# Editing a minibinder against an AraC family regulator

The target was an AraC family transcriptional regulator.

Target sequence: MPGSLAPHHLQQALELLLDNRDTPMAIIEIALACNLTRSHFSRAFKLSTGLSPLAWRLKARLEKAKKLLATSLSLTEVGLEAGFCDQSHFTKTFTRLAGMTPKAWRAEQVNGSSQSPY

Starting minibinder: MKKISEEKAFYILSTALKSKGYNFDEIDYVGDAIDDGADKTGDKEVAIDAGINAVIELDSDFTKEDLKKALENNKGYSEEEAKKKFFKFMKLA

A model of the two together, with the target as the first chain:
């Protein structure tokens, strides 16, 4: 049974997962950088963090998108800045994970709603 | 019929998605489906079938028959050859 990731590989993986450069590394590229197969890396990562690498990455992007939706950036700009490849992918993924569209989420913010009721 | 490894199946299925312009999040979703099927059952065929179903879920123009044929047609190629084809498409992003 594979064990969790060594601490240095975990830190490297988290940094690479959050990298929003022009071409973010695919999960298989990150695994190969750790000298692991895709499946071994994913299982070890899940043991270390509780989430698959994809789920962890998307959670981080979602939280960044929520912060950006509180600004005046367009939905296209929000998606790009949060690390999504295009607005269609951003909208679909955000809606699936947040339970409403990015546009609807932004509208809730305009009504004075916030993460904290006070 | 010869059995295909989970990793070879991942490369073949992911190449099909990438050739239609899907990004790495969708490809990684297929990998998660294969891994989940393997973890729950320990059965390679169940894991690969979960990967096939994930592709169809992402793009209903794919059929189970076509994807199984793609896997069958690639049984003669090594896992390394399937890997090379996949990484070729990664460069074209």
């Amino acid at each position: 049974m594979p064990g969790s990731l060594a601490p240095h590989h975990l830190q490297q993986a988290l940094e690479l997962l959050l990298d929003n450069r022009d071409t973010p590394m695919a999960i298989i590229e990150i695994a190969l950088a750790c000298n692991l197969t895709r499946s071994h890396f994913s299982r070890a990562f899940k043991l270390s963090t509780g989430l698959s690498p994809l789920a962890w990455r998307l959670k981080a992007r979602l939280e960044k998108a929520k912060k950006l939706l509180a600004t005046s950036l367009s939905l296209t700009e929000v998606g790009l800045e949060a690390g999504f490849c295009d607005q269609s992918h951003f909208t679909k993924t955000f809606t699936r994970l947040a339970g409403m569209t990015p546009k609807a989420w932004r509208a809730e913010q305009v009504n004075g709603s916030s993460q904290s009721p006070y | 019929m010869k059995k295909i490894s989970e990793e070879k199946a991942f490369y073949i299925l992911s190449t099909a998605l990438k050739s239609k312009g899907y990004n790495f999040d969708e490809i990684d979703y297929v990998g998660d489906a294969i891994d989940d099927g393997a973890d729950k059952t320990g059965d390679k065929e169940v894991a690969i079938d979960a990967g096939i179903n994930a592709v169809i879920e992402l793009d209903s123009d794919f059929t189970k028959e076509d994807l199984k044929k793609a896997l069958e047609n690639n049984k003669g190629y090594s896992e390394e050859e399937a890997k090379k084809k996949f990484f070729k498409f990664m460069k074209l992003a």

Every structure and binding outcome here was computed, and none was measured.

## The target's Ile28 and Arg38

The first variant gave the binder lysine in place of Tyr11, phenylalanine in place of Asn23 and histidine in place of Phe87, and its predicted affinity fell far below the baseline, the starting design. Tyr11 in helix 1 and Phe87 in helix 5 had both rested against the target's Ile28, with Phe87 also covering Leu32. The loop residue Asn23 had only grazed the target's Cys85. The variant could not be placed reliably, perhaps because two polar replacements suited the greasy patch poorly.

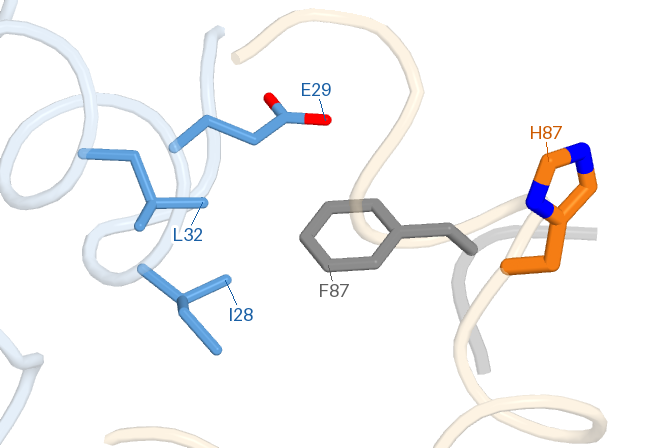
Histidine in place of Phe87 near the target's Ile28, Glu29 and Leu32, with the old side chain gray, the new one orange and target residues blue. Dashes in these pictures mark polar contacts in a single prediction; only those that persist from model to model count as bonds in the text.

With threonine in place of Glu7, glutamate in place of Phe10 and tyrosine in place of Phe24, the binder underperformed the baseline in the prediction. Glu7 had formed a salt bridge with the target's Arg38 and hydrogen bonds with Ser39. Phe10 had leaned on that same arginine, and Phe24 on the target's Ala26. No dependable pose emerged, though disturbing both of helix 1's holds on Arg38 was a plausible cause.

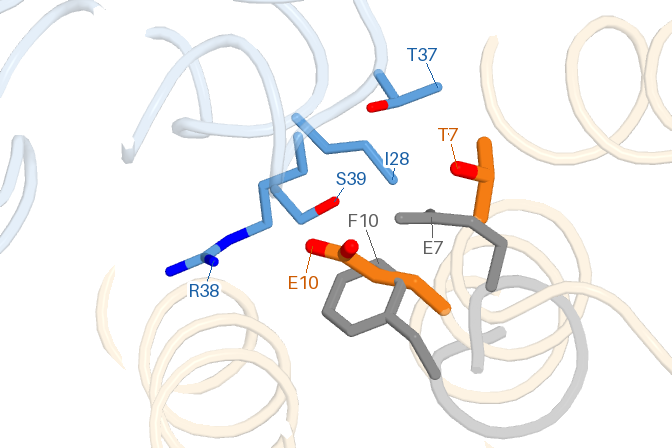
Threonine in place of Glu7 and glutamate in place of Phe10, near the target's Ile28, Arg38 and Ser39.

Phenylalanine in place of Glu7, with valine in place of Phe87, greatly weakened predicted binding. The binding mode was uncertain, but a phenyl ring could supply neither Glu7's charge nor its hydrogen bonds, and valine offered less surface to the target's Ile28 and Leu32.

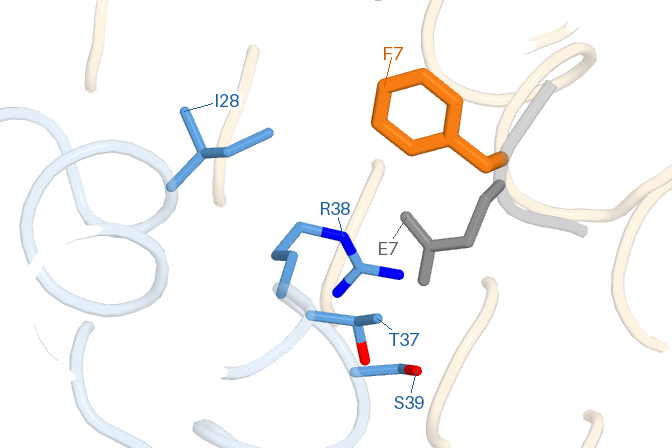
Phenylalanine in place of Glu7, laid onto the earlier pose near the target's Arg38 and Ser39.

Asparagine in place of both Tyr29 and Phe87 was likely a wash. Position 29, in helix 2, brushed the target's Leu54 before and after. Asn87 gave up the contacts with the target's Ile28 and Leu32, and the binder's Gly31 lost its backbone hydrogen bond to Arg38. Phe87 therefore looked dispensable, shifting suspicion for the earlier setbacks toward its companion edits. The starting design remained the baseline.

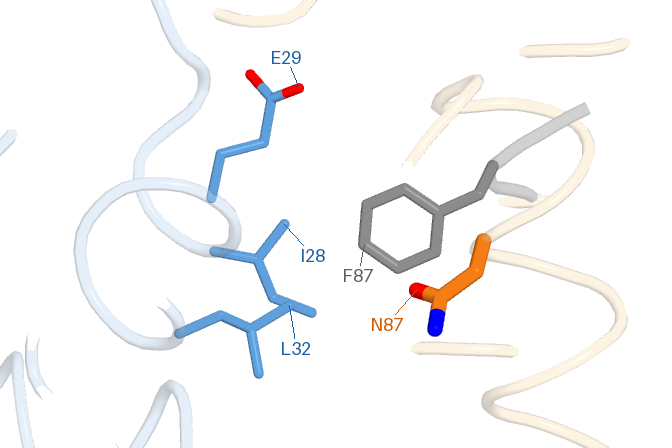
Asparagine in place of Phe87, near the target's Ile28, Glu29 and Leu32.

## Along the binder's helix 2

A binder with lysine in place of both Glu26 and Asp28, and glutamate in place of Asp35, was a far weaker predicted hit. Glu26 had skimmed the target's His89, Asp28 had nestled against Ile27 and Leu54, and Asp35 had made salt bridges with Arg38 and Arg43. No trustworthy pose remained. Reversing two negative charges opposite an arginine-rich surface may have hurt, as may lengthening the acid at 35.

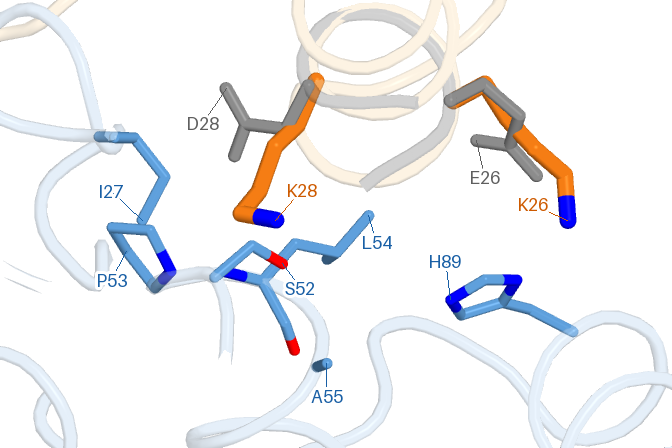
Lysine in place of Asp28 and Glu26, laid onto the earlier pose near the target's Ile27, Leu54 and His89.

Next, alanine in place of both Gly31 and Asp32 lowered modelled binding. Gly31 had hydrogen-bonded through its backbone to the target's Arg38, and Asp32 to Ser52. The variant's placement was unclear, but Ala32 had no side-chain oxygen with which to keep the serine bond.

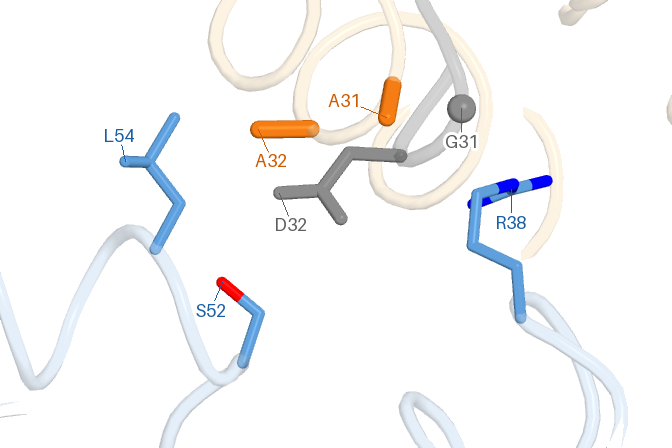
Alanine in place of Gly31 and Asp32, near the target's Arg38, Ser52 and Leu54.

When the binder carried methionine in place of Asp28, tyrosine in place of Asp35 and glutamine in place of Ala38, its predicted affinity fell steeply. Ala38 had been marginal, just reaching the target's Arg43. The other edits removed two compact acids, including the one paired with the target's Arg38 and Arg43. Lost charge and added bulk were both possible causes, with no reliable pose to decide between them.

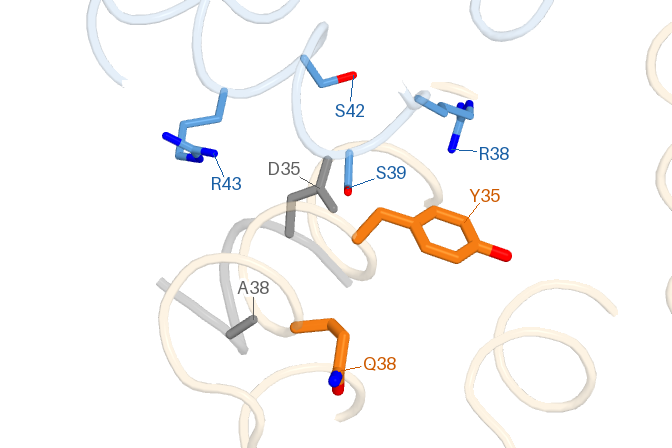
Tyrosine in place of Asp35 and glutamine in place of Ala38, near the target's Arg38, Ser42 and Arg43.

## The target's Ala26, Ile27 and Leu54

With asparagine in place of Phe24, methionine in place of Tyr29 and leucine in place of Phe87, the binder was predicted to outperform the baseline. Asn24 still met the target's Ala26, and Leu87 still covered Ile28 and Leu32, so neither contact needed a ring. Met29 settled against the target's Leu54, which tyrosine had only brushed. A flexible hydrophobic chain may have fitted better there, although the edits were not tested separately. All three went into the new baseline.

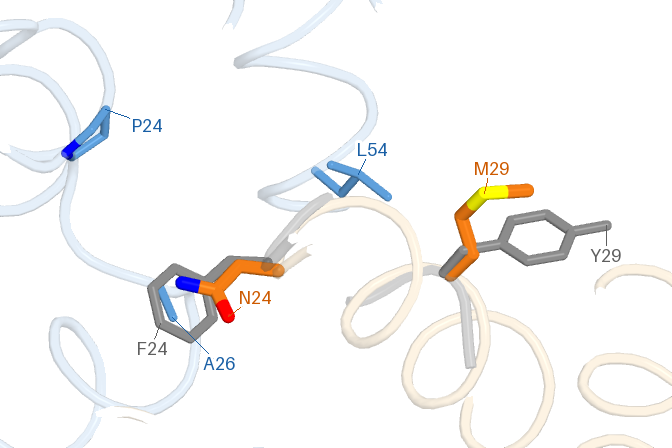
Asparagine in place of Phe24 and methionine in place of Tyr29, near the target's Pro24, Ala26 and Leu54.

Alanine in place of Glu7, glutamate in place of Asp28 and arginine in place of Lys83 together weakened predicted binding. Glu28 stayed against the target's Ile27 and Leu54 and added a salt bridge to Arg38. However, Ala7 lost its hold on the target's Arg38 and Ser39, Arg83 left Leu32, and the binder's Gly31 lost its backbone bond. The new salt bridge apparently could not make up for these losses.

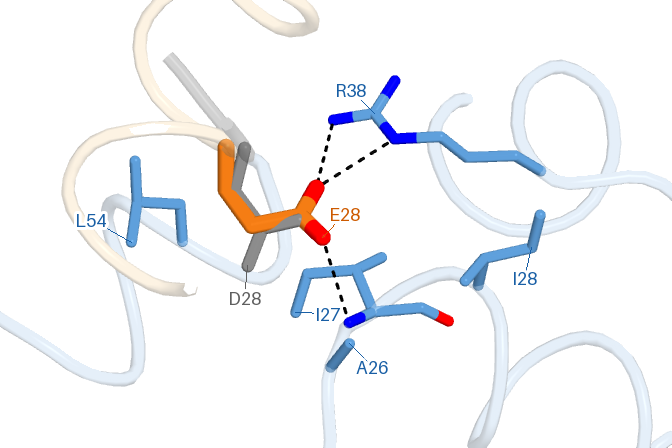
Glutamate in place of Asp28, near the target's Ile27, Arg38 and Leu54.

Glutamine in place of Glu6, with phenylalanine in place of Asp28, was likely a major setback. Position 6, in helix 1, lost only a faint touch on the target's Arg43. Phe28 lay against the target's Ile27, Leu54 and now Arg38, while the binder's Phe86 came away from Ile28. Despite its hydrophobic neighbours, position 28 seemed to prefer a small acid, and the ring may have nudged the binder out of position.

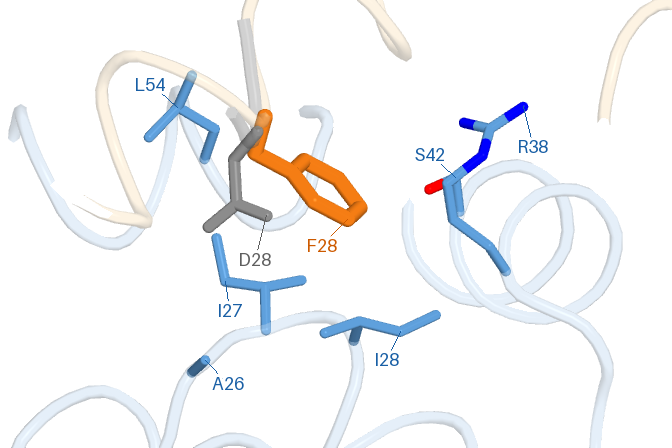
Phenylalanine in place of Asp28, near the target's Ile27, Arg38 and Leu54.

## Helices 1 and 2 around the target's Arg38

A binder with phenylalanine in place of Tyr11 and glutamate in place of Asp39 was a stronger predicted hit. Phe11 kept the contact with the target's Ile28 without a hydroxyl. The longer acid at 39, in helix 2, switched its salt bridge from the target's Arg43 to Lys46. Elsewhere, the binder's Glu7 gained close contact with Arg38, while Phe86 left Ile28. Either edit could have supplied the benefit, and both joined the baseline.

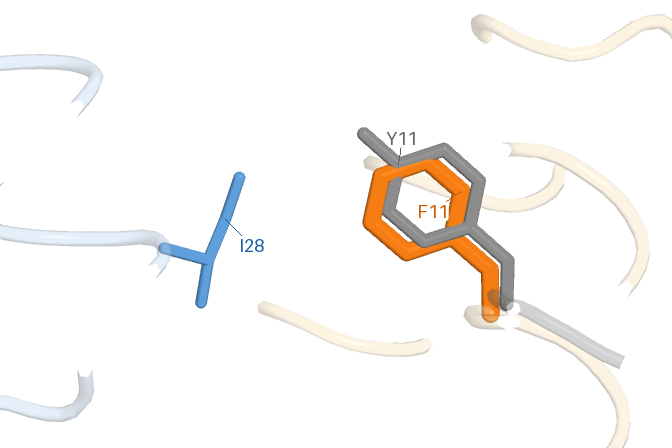
Phenylalanine in place of Tyr11, beside the target's Ile28.

Leucine in place of Ala16, with alanine in place of both Gly31 and Gly37, kept modelled binding about steady. Positions 16 and 37 had no lasting target contact before or after. Ala31 traded glycine's backbone hydrogen bond to the target's Arg38 for packing against it, apparently an even exchange.

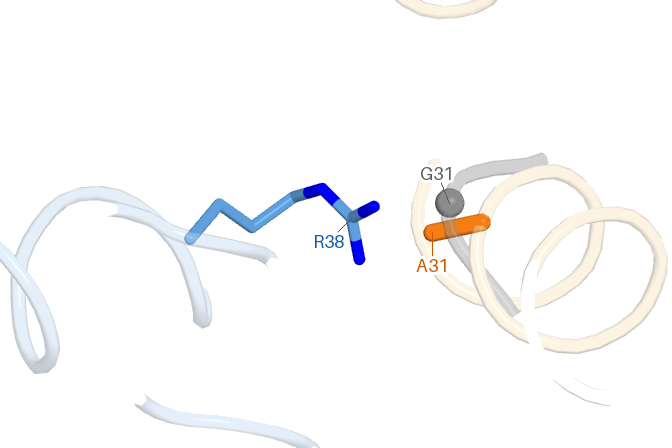
Alanine in place of Gly31, from the three-edit variant, beside the target's Arg38.

When the binder carried only alanine in place of Gly31 and Gly37, its predicted affinity held about level. Ala31 made the same trade at the target's Arg38, so Leu16 had made little difference. Tolerance of Ala31 also suggested that losing Asp32 had caused the earlier double-alanine setback, though the baseline had since changed. Neither of these neutral variants was carried forward.

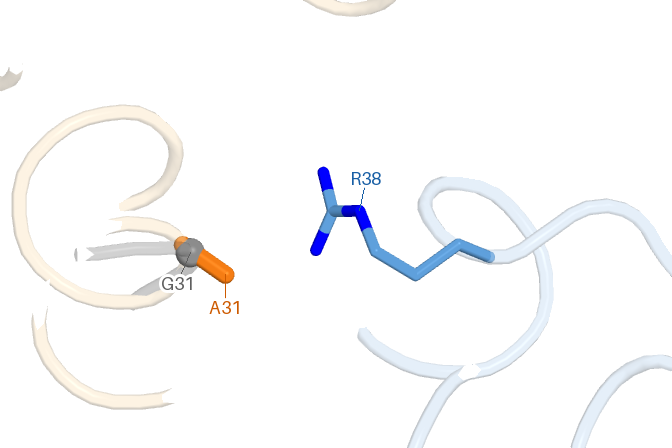
Alanine in place of Gly31, from the two-edit variant, beside the target's Arg38.

With alanine in place of Gly31, glutamate in place of Asp35 and arginine in place of Met90, the binder fell far short of the baseline in the prediction. Asp35 had paired with the target's Arg38, and Met90, in helix 5, had lain across Ile28 and Glu29. The pose became uncertain. Since Ala31 had been tolerated, the likelier causes were the longer acid at 35 or the new charge beside the target's Ile28.

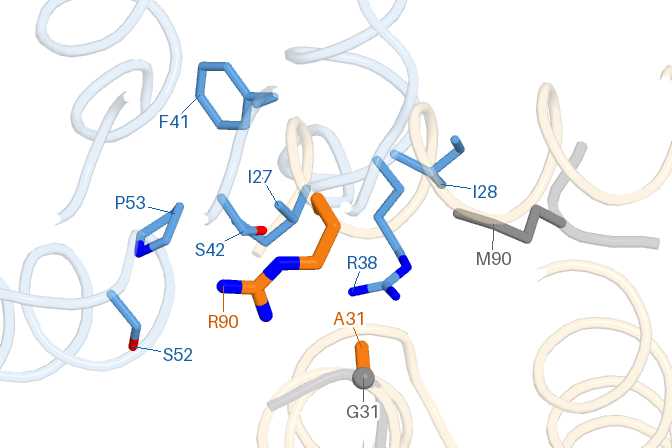
Arginine in place of Met90 and alanine in place of Gly31, laid onto the earlier pose near the target's Ile27, Ile28 and Arg38.

## The target's Leu54, Leu58 and His89

Aspartate in place of Glu7, leucine in place of Phe11 and phenylalanine in place of Asp25 strengthened predicted binding. Position 25, in helix 2, exchanged a salt bridge with the target's Arg61 for packing against Leu54, Leu58 and His89. Burying that largely hydrophobic surface plausibly outweighed the ion pair. Asp7 left the target's Arg38 but hydrogen-bonded to Ser39, and Leu11 only grazed Ile28.

Elsewhere, the binder's Phe10 and Phe86 gained contact with the target's Ile28, and Asp28 paired with Arg57. The binder's Asn23 and Met29 drew away from the target's Cys85 and Leu54, respectively. This variant became the baseline.

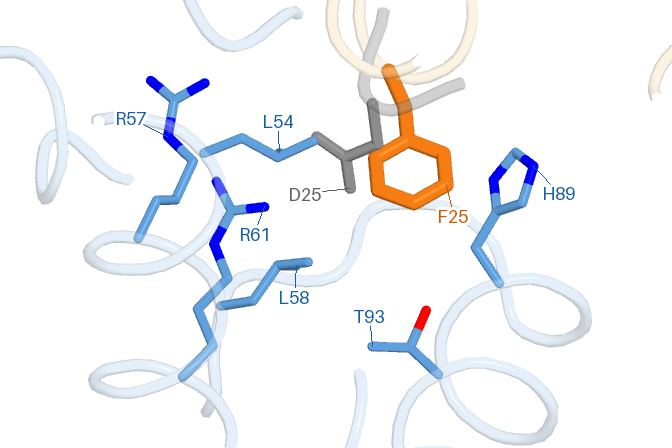
Phenylalanine in place of Asp25, near the target's Leu54, Leu58, Arg61 and His89.

Glutamate in place of Asp7, threonine in place of Asn23 and aspartate in place of Phe25 were likely a setback. Glu7 returned to the target's Arg38, and Thr23 just reached Cys85. Asp25 recovered the salt bridge with the target's Arg61 and kept Leu54, but lost Leu58 and His89. The binder's Met29 regained Leu54, yet the bonds from its Asp28, Gly31 and Asp35 to the target's Arg57, Arg38 and Ser42, respectively, disappeared. This supported the pairing of Asp7 and Phe25 without isolating either.

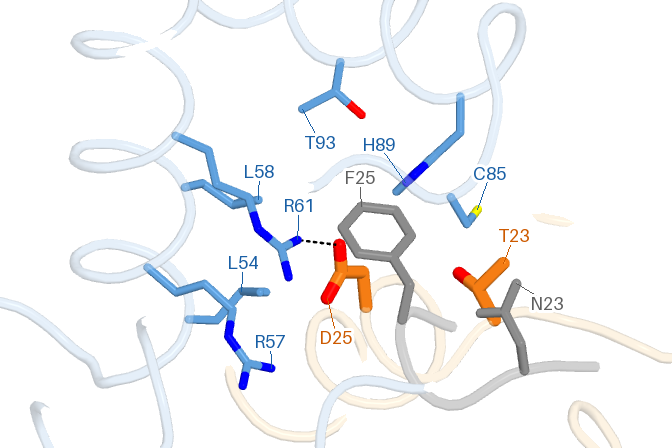
Aspartate in place of Phe25 and threonine in place of Asn23, near the target's Leu54, Leu58, Arg61, Cys85 and His89.

## The whole interface

The best design carried Asp7, Leu11, Asn24, Phe25, Met29, Glu39 and Leu87. It had a confidently modelled interface and was predicted to bind far better than the starting design.

Final sequence: MKKISEDKAFLILSTALKSKGYNNFEIDMVGDAIDDGAEKTGDKEVAIDAGINAVIELDSDFTKEDLKKALENNKGYSEEEAKKKFLKFMKLA

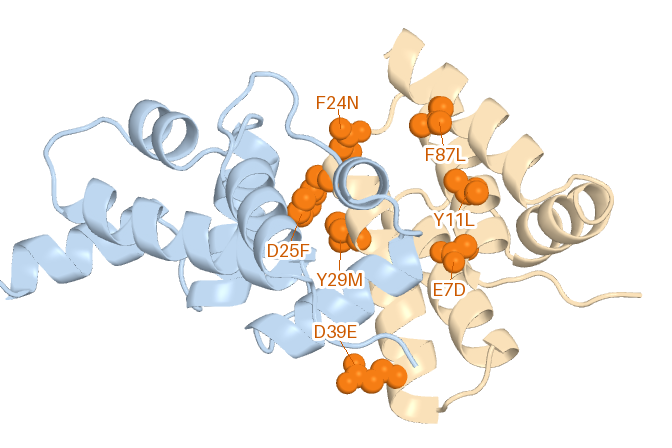
The final complex, with the target pale blue, the binder pale orange and side chains that differ from the start as orange spheres.

The predictions favored an acidic helix 2 facing this target's basic residues: Asp28 for the target's Arg57, Asp35 for Arg38 and Ser42, and Glu39 for Lys46. The binder's Asp32 supplied a hydrogen bond to the target's Ser52, and a short acid at 7 suited Ser39.

They also favored hydrophobic cover from the binder's Phe25 over the target's Leu54, Leu58 and His89, from Phe10 and Phe86 around Ile28, and from Met90 against Glu29. Binder position 31 accepted glycine or alanine, and positions 11, 24 and 87 did not need rings.

The edits to avoid were lengthening, enlarging or reversing the charge of the binder's Asp28 and Asp35, removing the acid at 7 or 32, and putting charges at 10, 11 or 90, near the target's Ile28. Each appeared only alongside other edits, so these cautions remain inferences from the predictions.